Designing an antibody against a Bacteroides leucine-rich repeat protein

The target is a leucine-rich repeat domain-containing protein from Bacteroides, possibly just one domain of it.

Target sequence: METIVDKHGVEYDIKQKVLIKASPELREEYIIHQNTEIIHPFAFMDCKKIESIVLPDKLQYIGTGSFLGCSALKHIDIPDSVLQISSNTFSGCI

Starting antibody Fv: VH: QVQLQESGPGLVAPSQSLSITCTVSGFSLSVYGVNWVRQPPGKGLEWLGMILSGDYTMYNSALKSRLSISKDNSKSQVFLKMNSLHTDDTARYYCARDYRNTLDYWGQGTTLTVSS VL: DIVLTQSPASLSASVGETVTITCRASGNLFKMLAWYQQKQGKSPQLLVYYADSLADGVPSRFSGSGSGTQYSLKINSLQPEDFGSYYCQHYYQMPFTFGGGTKLEIK

Folding the sequences together gives this model.
Amino acid sequence: METIVDKHGVEYDIKQKVLIKASPELREEYIIHQNTEIIHPFAFMDCKKIESIVLPDKLQYIGTGSFLGCSALKHIDIPDSVLQISSNTFSGCI
Amino acid sequence: QVQLQESGPGLVAPSQSLSITCTVSGFSLSVYGVNWVRQPPGKGLEWLGMILSGDYTMYNSALKSRLSISKDNSKSQVFLKMNSLHTDDTARYYCARDYRNTLDYWGQGTTLTVSS
Amino acid sequence: DIVLTQSPASLSASVGETVTITCRASGNLFKMLAWYQQKQGKSPQLLVYYADSLADGVPSRFSGSGSGTQYSLKINSLQPEDFGSYYCQHYYQMPFTFGGGTKLEIK
């Protein structure tokens, strides 16, 4: 399985265009890689310090429980490219 | 080296409750989740539920009223409890490590027979 | 709940043949689909994830494909050790259900 971890500790599969998993230490604002089409299930689970996530224009799917426990998340704009949002995507958000 | 091992009672009477323990080694339950899967004799795989590294639990909707999954990170153990057993619950029960929602390591499984 | 329908339920093939097993989903999975091999008397093993990526150590004669609601597992140049059952599983939304399985018998 070929993955790349960026400078913020966020793991991507560039070939599949998937954001796989973010570090729980992620904080303030994070801008998702522009070519990302899929946010994996539970990807931002328990990222309790993140306040803002910028979703890319090519995003098609937001996985189940992706933002589970993101208790500091204030706002997230869903781009028109998103075809489907799975159940429990935002459980535990404020 | 990643290992999972299930242990359970083997034989249980109908209407009783089941408790199966999954003991893990070679990885931390604070980092990886664990799934439970069963397989009735001669039949296919049935996903029962999971516990995530953050202690969130998710269940098969058909069985949700009868299932409880919990864990003890310090003991490296995950627990499956099921009440109101039927003979149809006779199966081999597996625990498997959740890695990016795929099941990359499985235990050998433990057989439960529900018989009066 | 997403229902996965595998076909065929069973098949027999000779060593060296190419076989294809299909998995049809009741809704779009966005490639959140895995394939597992279970040899008789053994625990399942992961073969494919994200519909078309091979798990580590899986021989290149295995390949996955598909998108949307239609997925396939192909085994080129079938070997005696490929005997067993094959299951698809989705991880698109809860519950993460399995297909009914395909039993592959080697002639």
């Amino acid at each position: 399985m070929e993955t790349i971890v960026d400078k913020h500790g966020v793991e991507y599969d560039i070939k599949q265009k998937v954001l796989i998993k973010a570090s729980p230490e992620l904080r303030e604002e994070y801008i998702i890689h522009q070519n990302t089409e899929i946010i994996h299930p539970f990807a931002f689970m328990d990222c309790k310090k993140i306040e803002s996530i910028v979703l890319p224009d090519k995003l098609q799917y937001i996985g189940t429980g992706s933002f589970l426990g993101c208790s500091a998340l204030k706002h997230i704009d869903i781009p028109d490219s998103v075809l489907q949002i799975s159940s429990n995507t935002f459980s535990g958000c404020i | 080296q990643v290992q999972l091992q299930e242990s359970g009672p083997g034989l249980v009477a109908p209407s009783q409750s089941l408790s199966i323990t999954c003991t893990v080694s070679g990885f931390s339950l604070s980092v990886y989740g664990v799934n439970w899967v069963r397989q009735p004799p001669g039949k296919g795989l049935e996903w029962l539920g999971m516990i995530l590294s953050g202690d969130y639990t998710m269940y098969n909707s058909a069985l949700k009223s009868r299932l409880s999954i919990s864990k003890d990170n310090s003991k490296s153990q995950v627990f499956l409890k099921m009440n109101s057993l039927h003979t149809d619950d006779t199966a081999r029960y597996y625990c498997a490590r959740d890695y990016r929602n795929t099941l990359d390591y499985w235990g050998q499984g433990t057989t439960l027979t529900v018989s009066s | 709940d997403i229902v996965l329908t595998q076909s065929p339920a069973s098949l027999s093939a000779s060593v060296g043949e190419t076989v294809t097993i299909t998995c049809r989903a009741s809704g779009n999975l966005f490639k959140m689909l895995a394939w597992y091999q279970q040899k008789q008397g053994k625990s399942p093993q992961l073969l494919v994830y994200y519909a078309d990526s091979l798990a580590d150590g899986v021989p290149s004669r295995f390949s996955g494909s598909g998108s949307g609601t239609q997925y396939s597992l192909k085994i080129n140049s079938l070997q005696p050790e490929d005997f067993g059952s094959y299951y698809c599983q989705h991880y698109y939304q809860m519950p993460f259900t399995f297909g009914g399985g395909t039993k592959l018998e080697i002639k």

The site runs from Met1, Glu11 and Gln16 across His40, Pro41 and Phe42 to loops bearing Tyr61, Leu68 and Gln84. Antibody residues are marked VH or VL, target residues are unmarked, and numbering is sequential along each chain. Every structure and outcome here is computed, and none is measured. Each step is compared with the template, the best design so far.

1. What does a larger ring do in CDR-L1? VL Phe30→Trp replaces a side chain resting on Tyr61 and Leu83. The design ranks about level, and the template stays. Tryptophan keeps both neighbors and reaches Gln60, but the extra surface brings no evident gain.

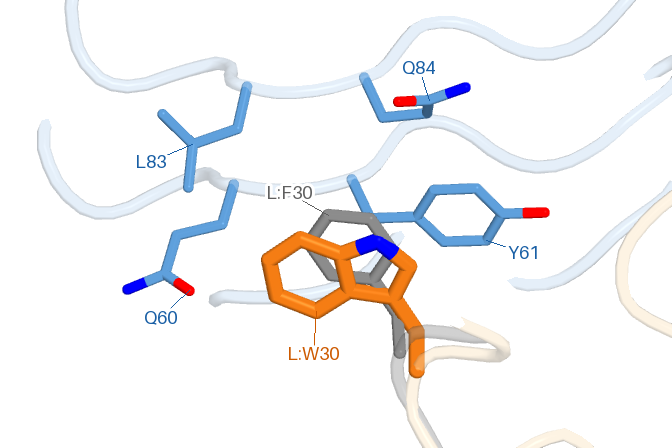
VL Phe30→Trp beside Gln60, Tyr61, Leu83 and Gln84, with the old side chain gray, the new one orange and the target blue. The close-ups each come from a single predicted structure, whose polar contacts are dashed; the description keeps to bonds found in a majority of the models.

2. How does VH Tyr56→Arg fare with VL Met94→Ser? The tyrosine lies against Met45, Asp46 and Leu68 and hydrogen-bonds to Asp46; the methionine touches Phe42. Predicted binding is essentially unchanged, so neither is kept. VL Ser94 has no steady contact, while VH Arg56 retains Met45 and Leu68 and forms a salt bridge with Asp46. Its long stem and charged tip plausibly cover both of tyrosine's jobs.

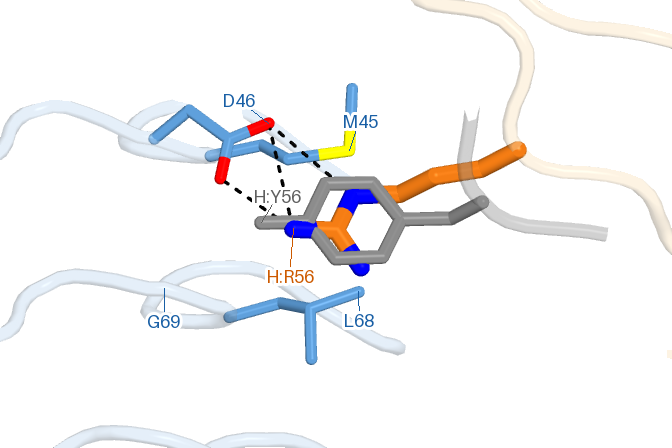
VH Tyr56→Arg near Met45, Asp46 and Leu68.

3. Does a residue with no steady target contact matter? VH Asp98→Thr changes one in CDR-H3. It scores about even and is set aside. Threonine also stays clear of the target, and although VH Asn101 trades its hydrogen bond to His40 for one to the Pro41 backbone, the exchange appears neutral.

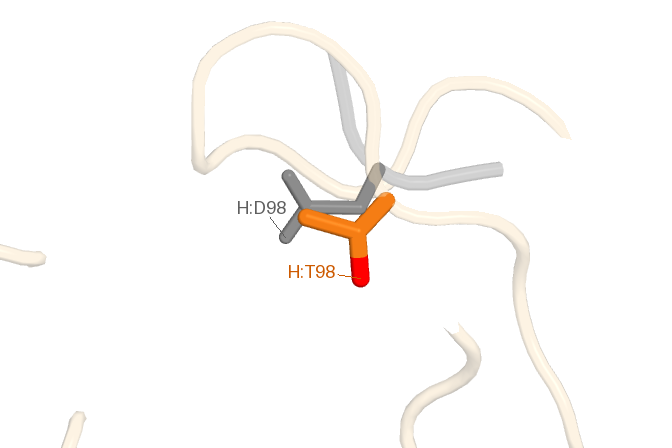
VH Asp98→Thr, with no target residue close enough to draw.

4. What follows from VL Phe30→Leu with VL Asp56→Gln? The ring touches Tyr61 and Leu83, while the aspartate has no lasting partner. The ranking hardly moves, and the template stands. Leucine holds Tyr61 but loses Leu83, and glutamine finds nothing. Position 30 seems to tolerate hydrophobic side chains of several sizes.

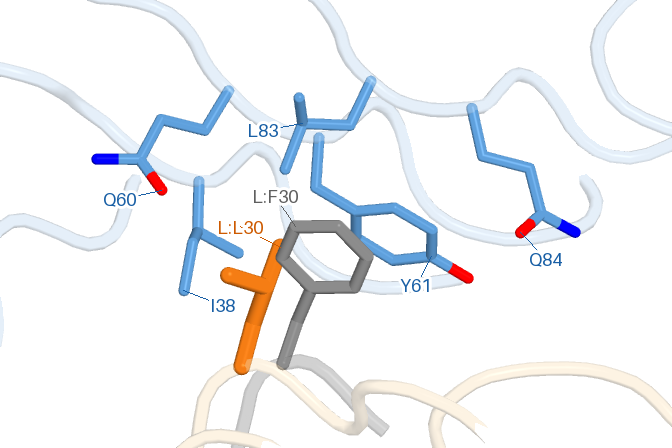
VL Phe30→Leu near Tyr61, Leu83 and Gln84.

5. What about VH Tyr56→Leu with VL Ser53→Lys? The tyrosine spans Met45, Asp46 and Leu68, and the serine just grazes Gln16. This pair scores far below the template and is dropped. The complex cannot be modelled reliably, so new contacts are unknown. Leucine cannot bond to Asp46 as tyrosine and arginine do, though the lysine could also be responsible.

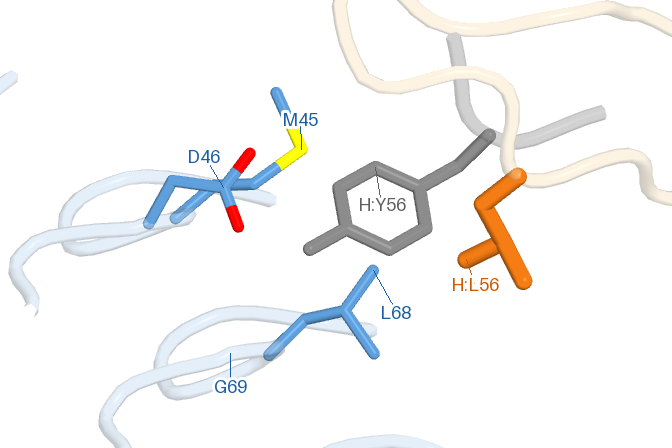
VH Tyr56→Leu by Met45, Asp46 and Leu68.

6. Can arginine and glycine trade places, through VH Gly54→Arg and VH Arg100→Gly? The glycine brushes Met45 and Asp46. The arginine, in CDR-H3, forms a salt bridge with Glu11, leans on Ile20 and bonds to His40 through a backbone hydrogen bond. Predicted binding is far weaker, and both are discarded. No dependable arrangement emerges. Losing the salt bridge is a plausible cause, as is crowding at position 54.

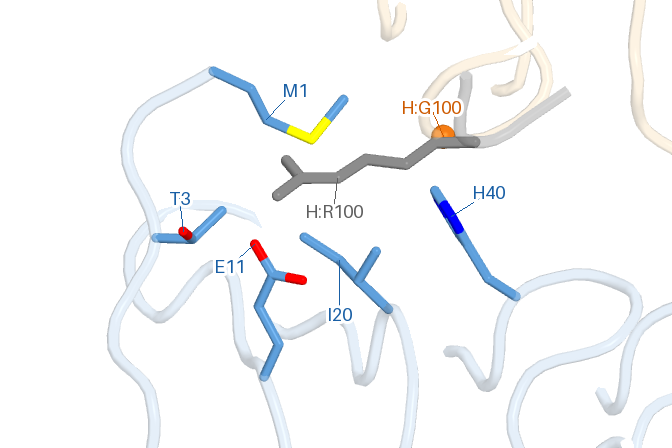
VH Arg100→Gly with Glu11, Ile20 and His40.

7. How are VH Tyr56→Asp and VL Gln93→Leu received? The tyrosine is Asp46's hydrogen-bond partner, and the glutamine skims Thr64 and Ser86. The pair is computed to be strongly unfavorable and goes no further. Its placement on the target is uncertain. A short acid would likely repel Asp46 and leave Met45 and Leu68 uncovered, but the leucine's share is unknown.

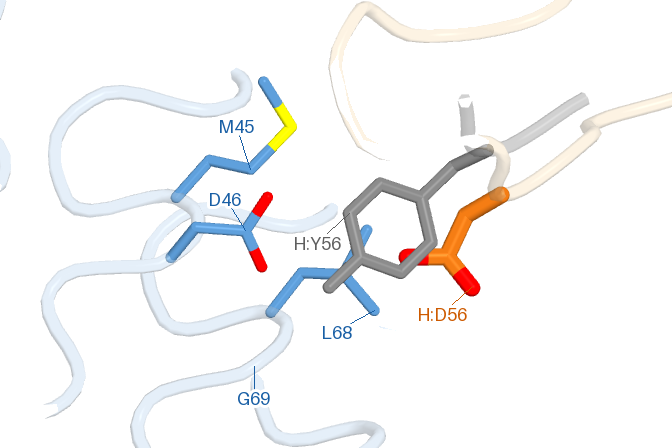
VH Tyr56→Asp next to Met45, Asp46 and Leu68.

8. What does a framework substitution do? VL Tyr49→Arg replaces a ring lying against Met1. The result ranks about the same, leaving the template in place. Arginine touches Met1 too, suggesting that this edge contact needs no aromatic ring.

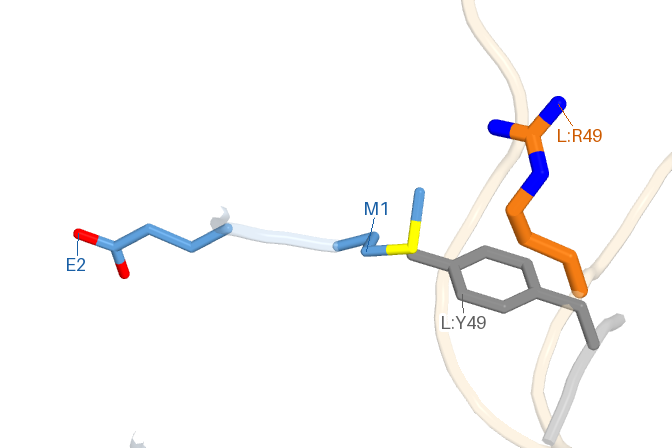
VL Tyr49→Arg near Met1 and Glu2.

9. What happens when a CDR-H3 side chain shrinks? VH Asn101→Ala removes an amide that hydrogen-bonds to His40 and touches Phe42. The design ranks better and becomes the template. Alanine only grazes His40, so contacts do not explain the gain. Perhaps burying the amide costs more than its hydrogen bond repays.

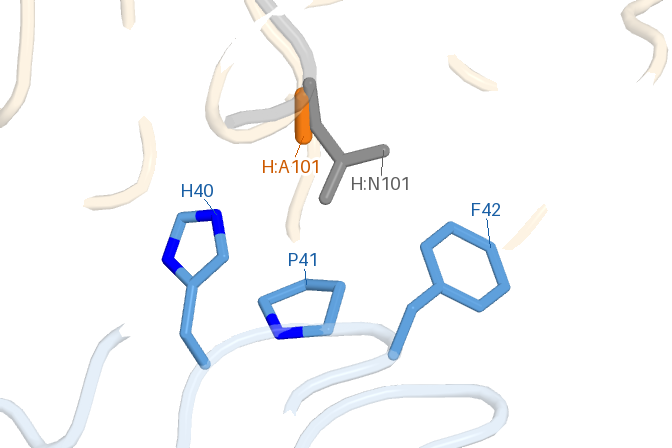
VH Asn101→Ala beside His40, Pro41 and Phe42.

10. How do VL Met32→Leu and VL Tyr92→Glu work together? The methionine meets Ile38 and Pro41; the tyrosine rests on Tyr61 and Gln84, with a backbone hydrogen bond to Tyr61. Predicted binding is stronger, and both are carried forward. Leucine sits against Pro41 and Tyr61. Glutamate keeps the backbone bond, adds another with Ser86 and hydrogen-bonds to Tyr61 and Gln84. An acceptor probably suits this polar patch, though either substitution may supply the gain.

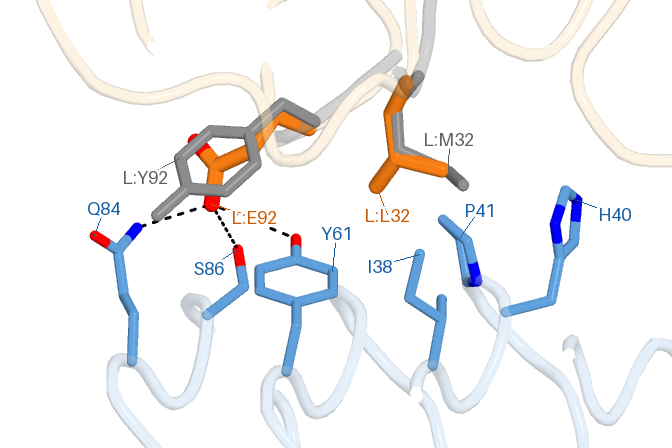
VL Tyr92→Glu and VL Met32→Leu among Ile38, Pro41, Tyr61, Gln84 and Ser86.

11. Where do VH Arg100→Tyr and VL Tyr50→Glu lead? The arginine pairs with Glu11 and touches Met1, Ile20 and His40. The tyrosine covers Gln16, Val18 and His40, and both residues hydrogen-bond to His40. The design ranks worse, so the template holds. VH Tyr100 touches only Lys21, while VL Glu50 bonds to Gln16 and His40 but leaves Val18. The lost salt bridge and the lost packing may each contribute.

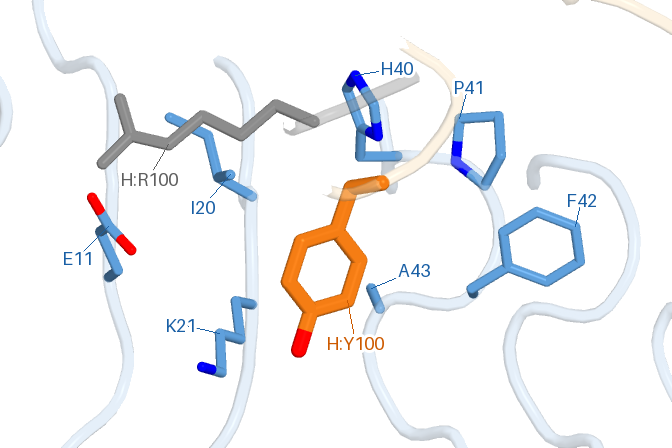
VH Arg100→Tyr near Glu11, Ile20, Lys21 and His40.

12. Is there room for VH Leu52→Tyr and VH Ala101→Glu? The leucine nestles against Phe42 and Met45, and the alanine lightly meets His40. The pair is computed to be unfavorable and is not kept. Tyrosine has leucine's partners; glutamate bonds to His40 and touches Pro41 and Phe42, while VL Phe96 loses Phe42. Crowding or a buried charge may be the cost, consistent with alanine outranking asparagine at 101.

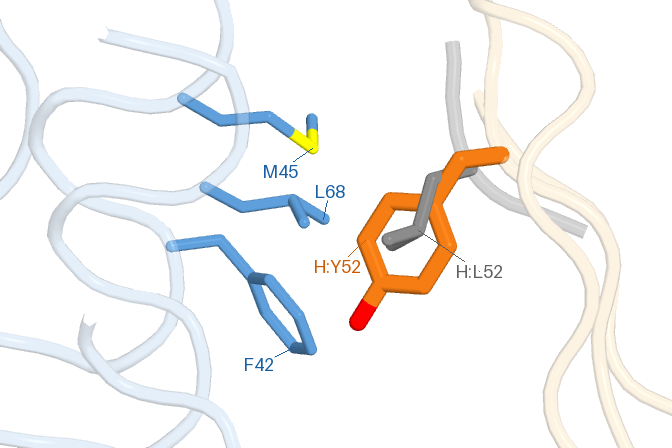
VH Leu52→Tyr with Phe42, Met45 and Leu68.

13. What does VL Phe30→Trp do alongside VL Met94→Leu? In this template the phenylalanine touches Tyr61, Leu83 and Gln84, and the methionine touches Phe42. The design scores far above the template and replaces it. Tryptophan adds Gln60 and a hydrogen bond to Gln84. Leucine settles against Thr64 and Ser87, with a backbone bond to Ser87. VH Met58 and VH Ala101 now meet Phe42, while hydrogen bonds from VH Arg100 and VL Tyr50 to His40 disappear. Tryptophan alone made little difference in step 1, so the gain may depend on the leucine or on the intervening substitutions.

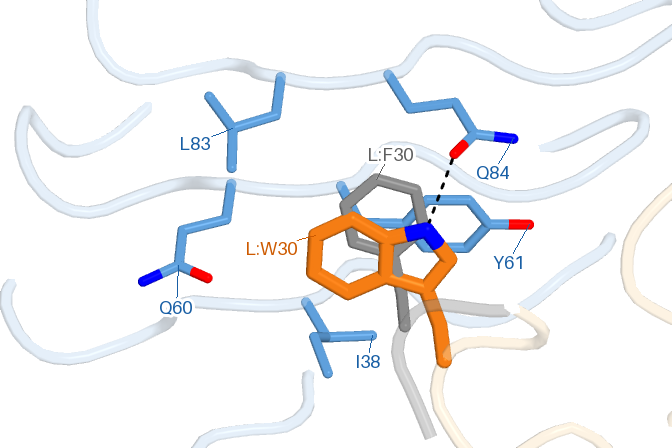
VL Phe30→Trp near Gln60, Tyr61, Leu83 and Gln84.

14. What comes of VL Tyr50→Leu with VL Tyr91→His? The first tyrosine covers Met1, Gln16 and Val18, and the second grazes His40 and Pro41. Predicted binding is much weaker, and the template remains. Leucine touches Met1 and His40 but loses Gln16 and Val18, and histidine barely reaches Pro41. VH Met58 and VH Ala101 also leave Phe42, suggesting that one or both tyrosines help seat the whole Fv.

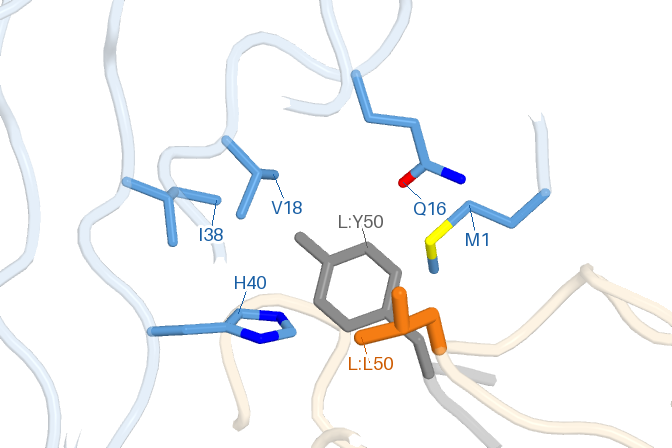
VL Tyr50→Leu among Met1, Gln16, Val18 and His40.

15. How do two amides fare, VH Arg100→Asn and VL Glu92→Asn? The arginine holds Glu11 and Ile20. The glutamate hydrogen-bonds to Tyr61, Gln84 and Ser86, with backbone bonds to Tyr61, Thr64 and Ser86. This design scores below the template and is set aside. VH Asn100 loses the salt bridge, and VL Asn92 keeps the backbone bonds but, of the others, only that to Gln84. Shorter, uncharged side chains probably reach these partners less well, though their effects cannot be separated.

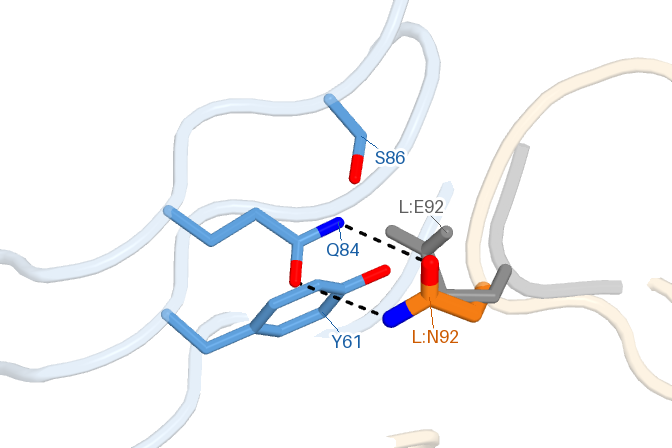
VL Glu92→Asn beside Tyr61, Gln84 and Ser86.

The best design comes from step 13 and ranks far better than the start, with a confidently modelled interface. It carries VH Asn101→Ala and VL Phe30→Trp, Met32→Leu, Tyr92→Glu and Met94→Leu.

Its sequence: VH: QVQLQESGPGLVAPSQSLSITCTVSGFSLSVYGVNWVRQPPGKGLEWLGMILSGDYTMYNSALKSRLSISKDNSKSQVFLKMNSLHTDDTARYYCARDYRATLDYWGQGTTLTVSS VL: DIVLTQSPASLSASVGETVTITCRASGNLWKLLAWYQQKQGKSPQLLVYYADSLADGVPSRFSGSGSGTQYSLKINSLQPEDFGSYYCQHYEQLPFTFGGGTKLEIK

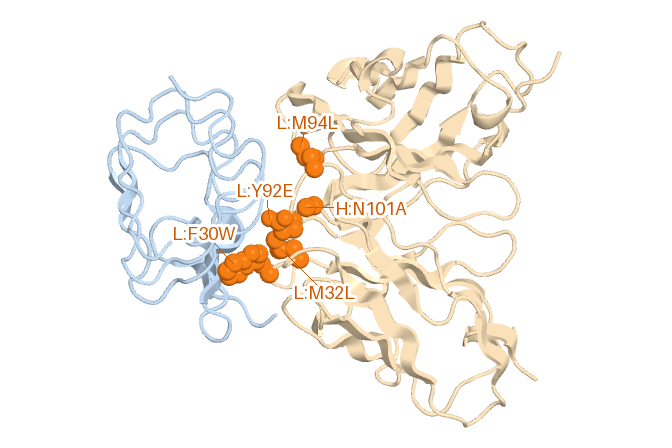
The whole final complex, target pale blue and antibody pale orange, with side chains that differ from the start as orange spheres.

What, then, does this target want? The predictions favor a nonpolar surround for Phe42, supplied by VH Met50, Leu52, Met58 and a small Ala101, together with VL Phe96. They favor partners for two target acids: arginine at VH 100 for Glu11, and a long hydrogen-bond donor, tyrosine or arginine, at VH 56 for Asp46. Around Tyr61 and the Gln84 loop they favor VL Trp30, Leu32, Glu92 and Leu94 in combination, with VL Tyr50 over Gln16 and Val18.

They disfavor a larger polar side chain at VH 101, despite its bond to His40. Leucine or aspartate at VH 56, replacing VH Arg100, and giving up VL Tyr50 also look best avoided, although each was tested only alongside another substitution.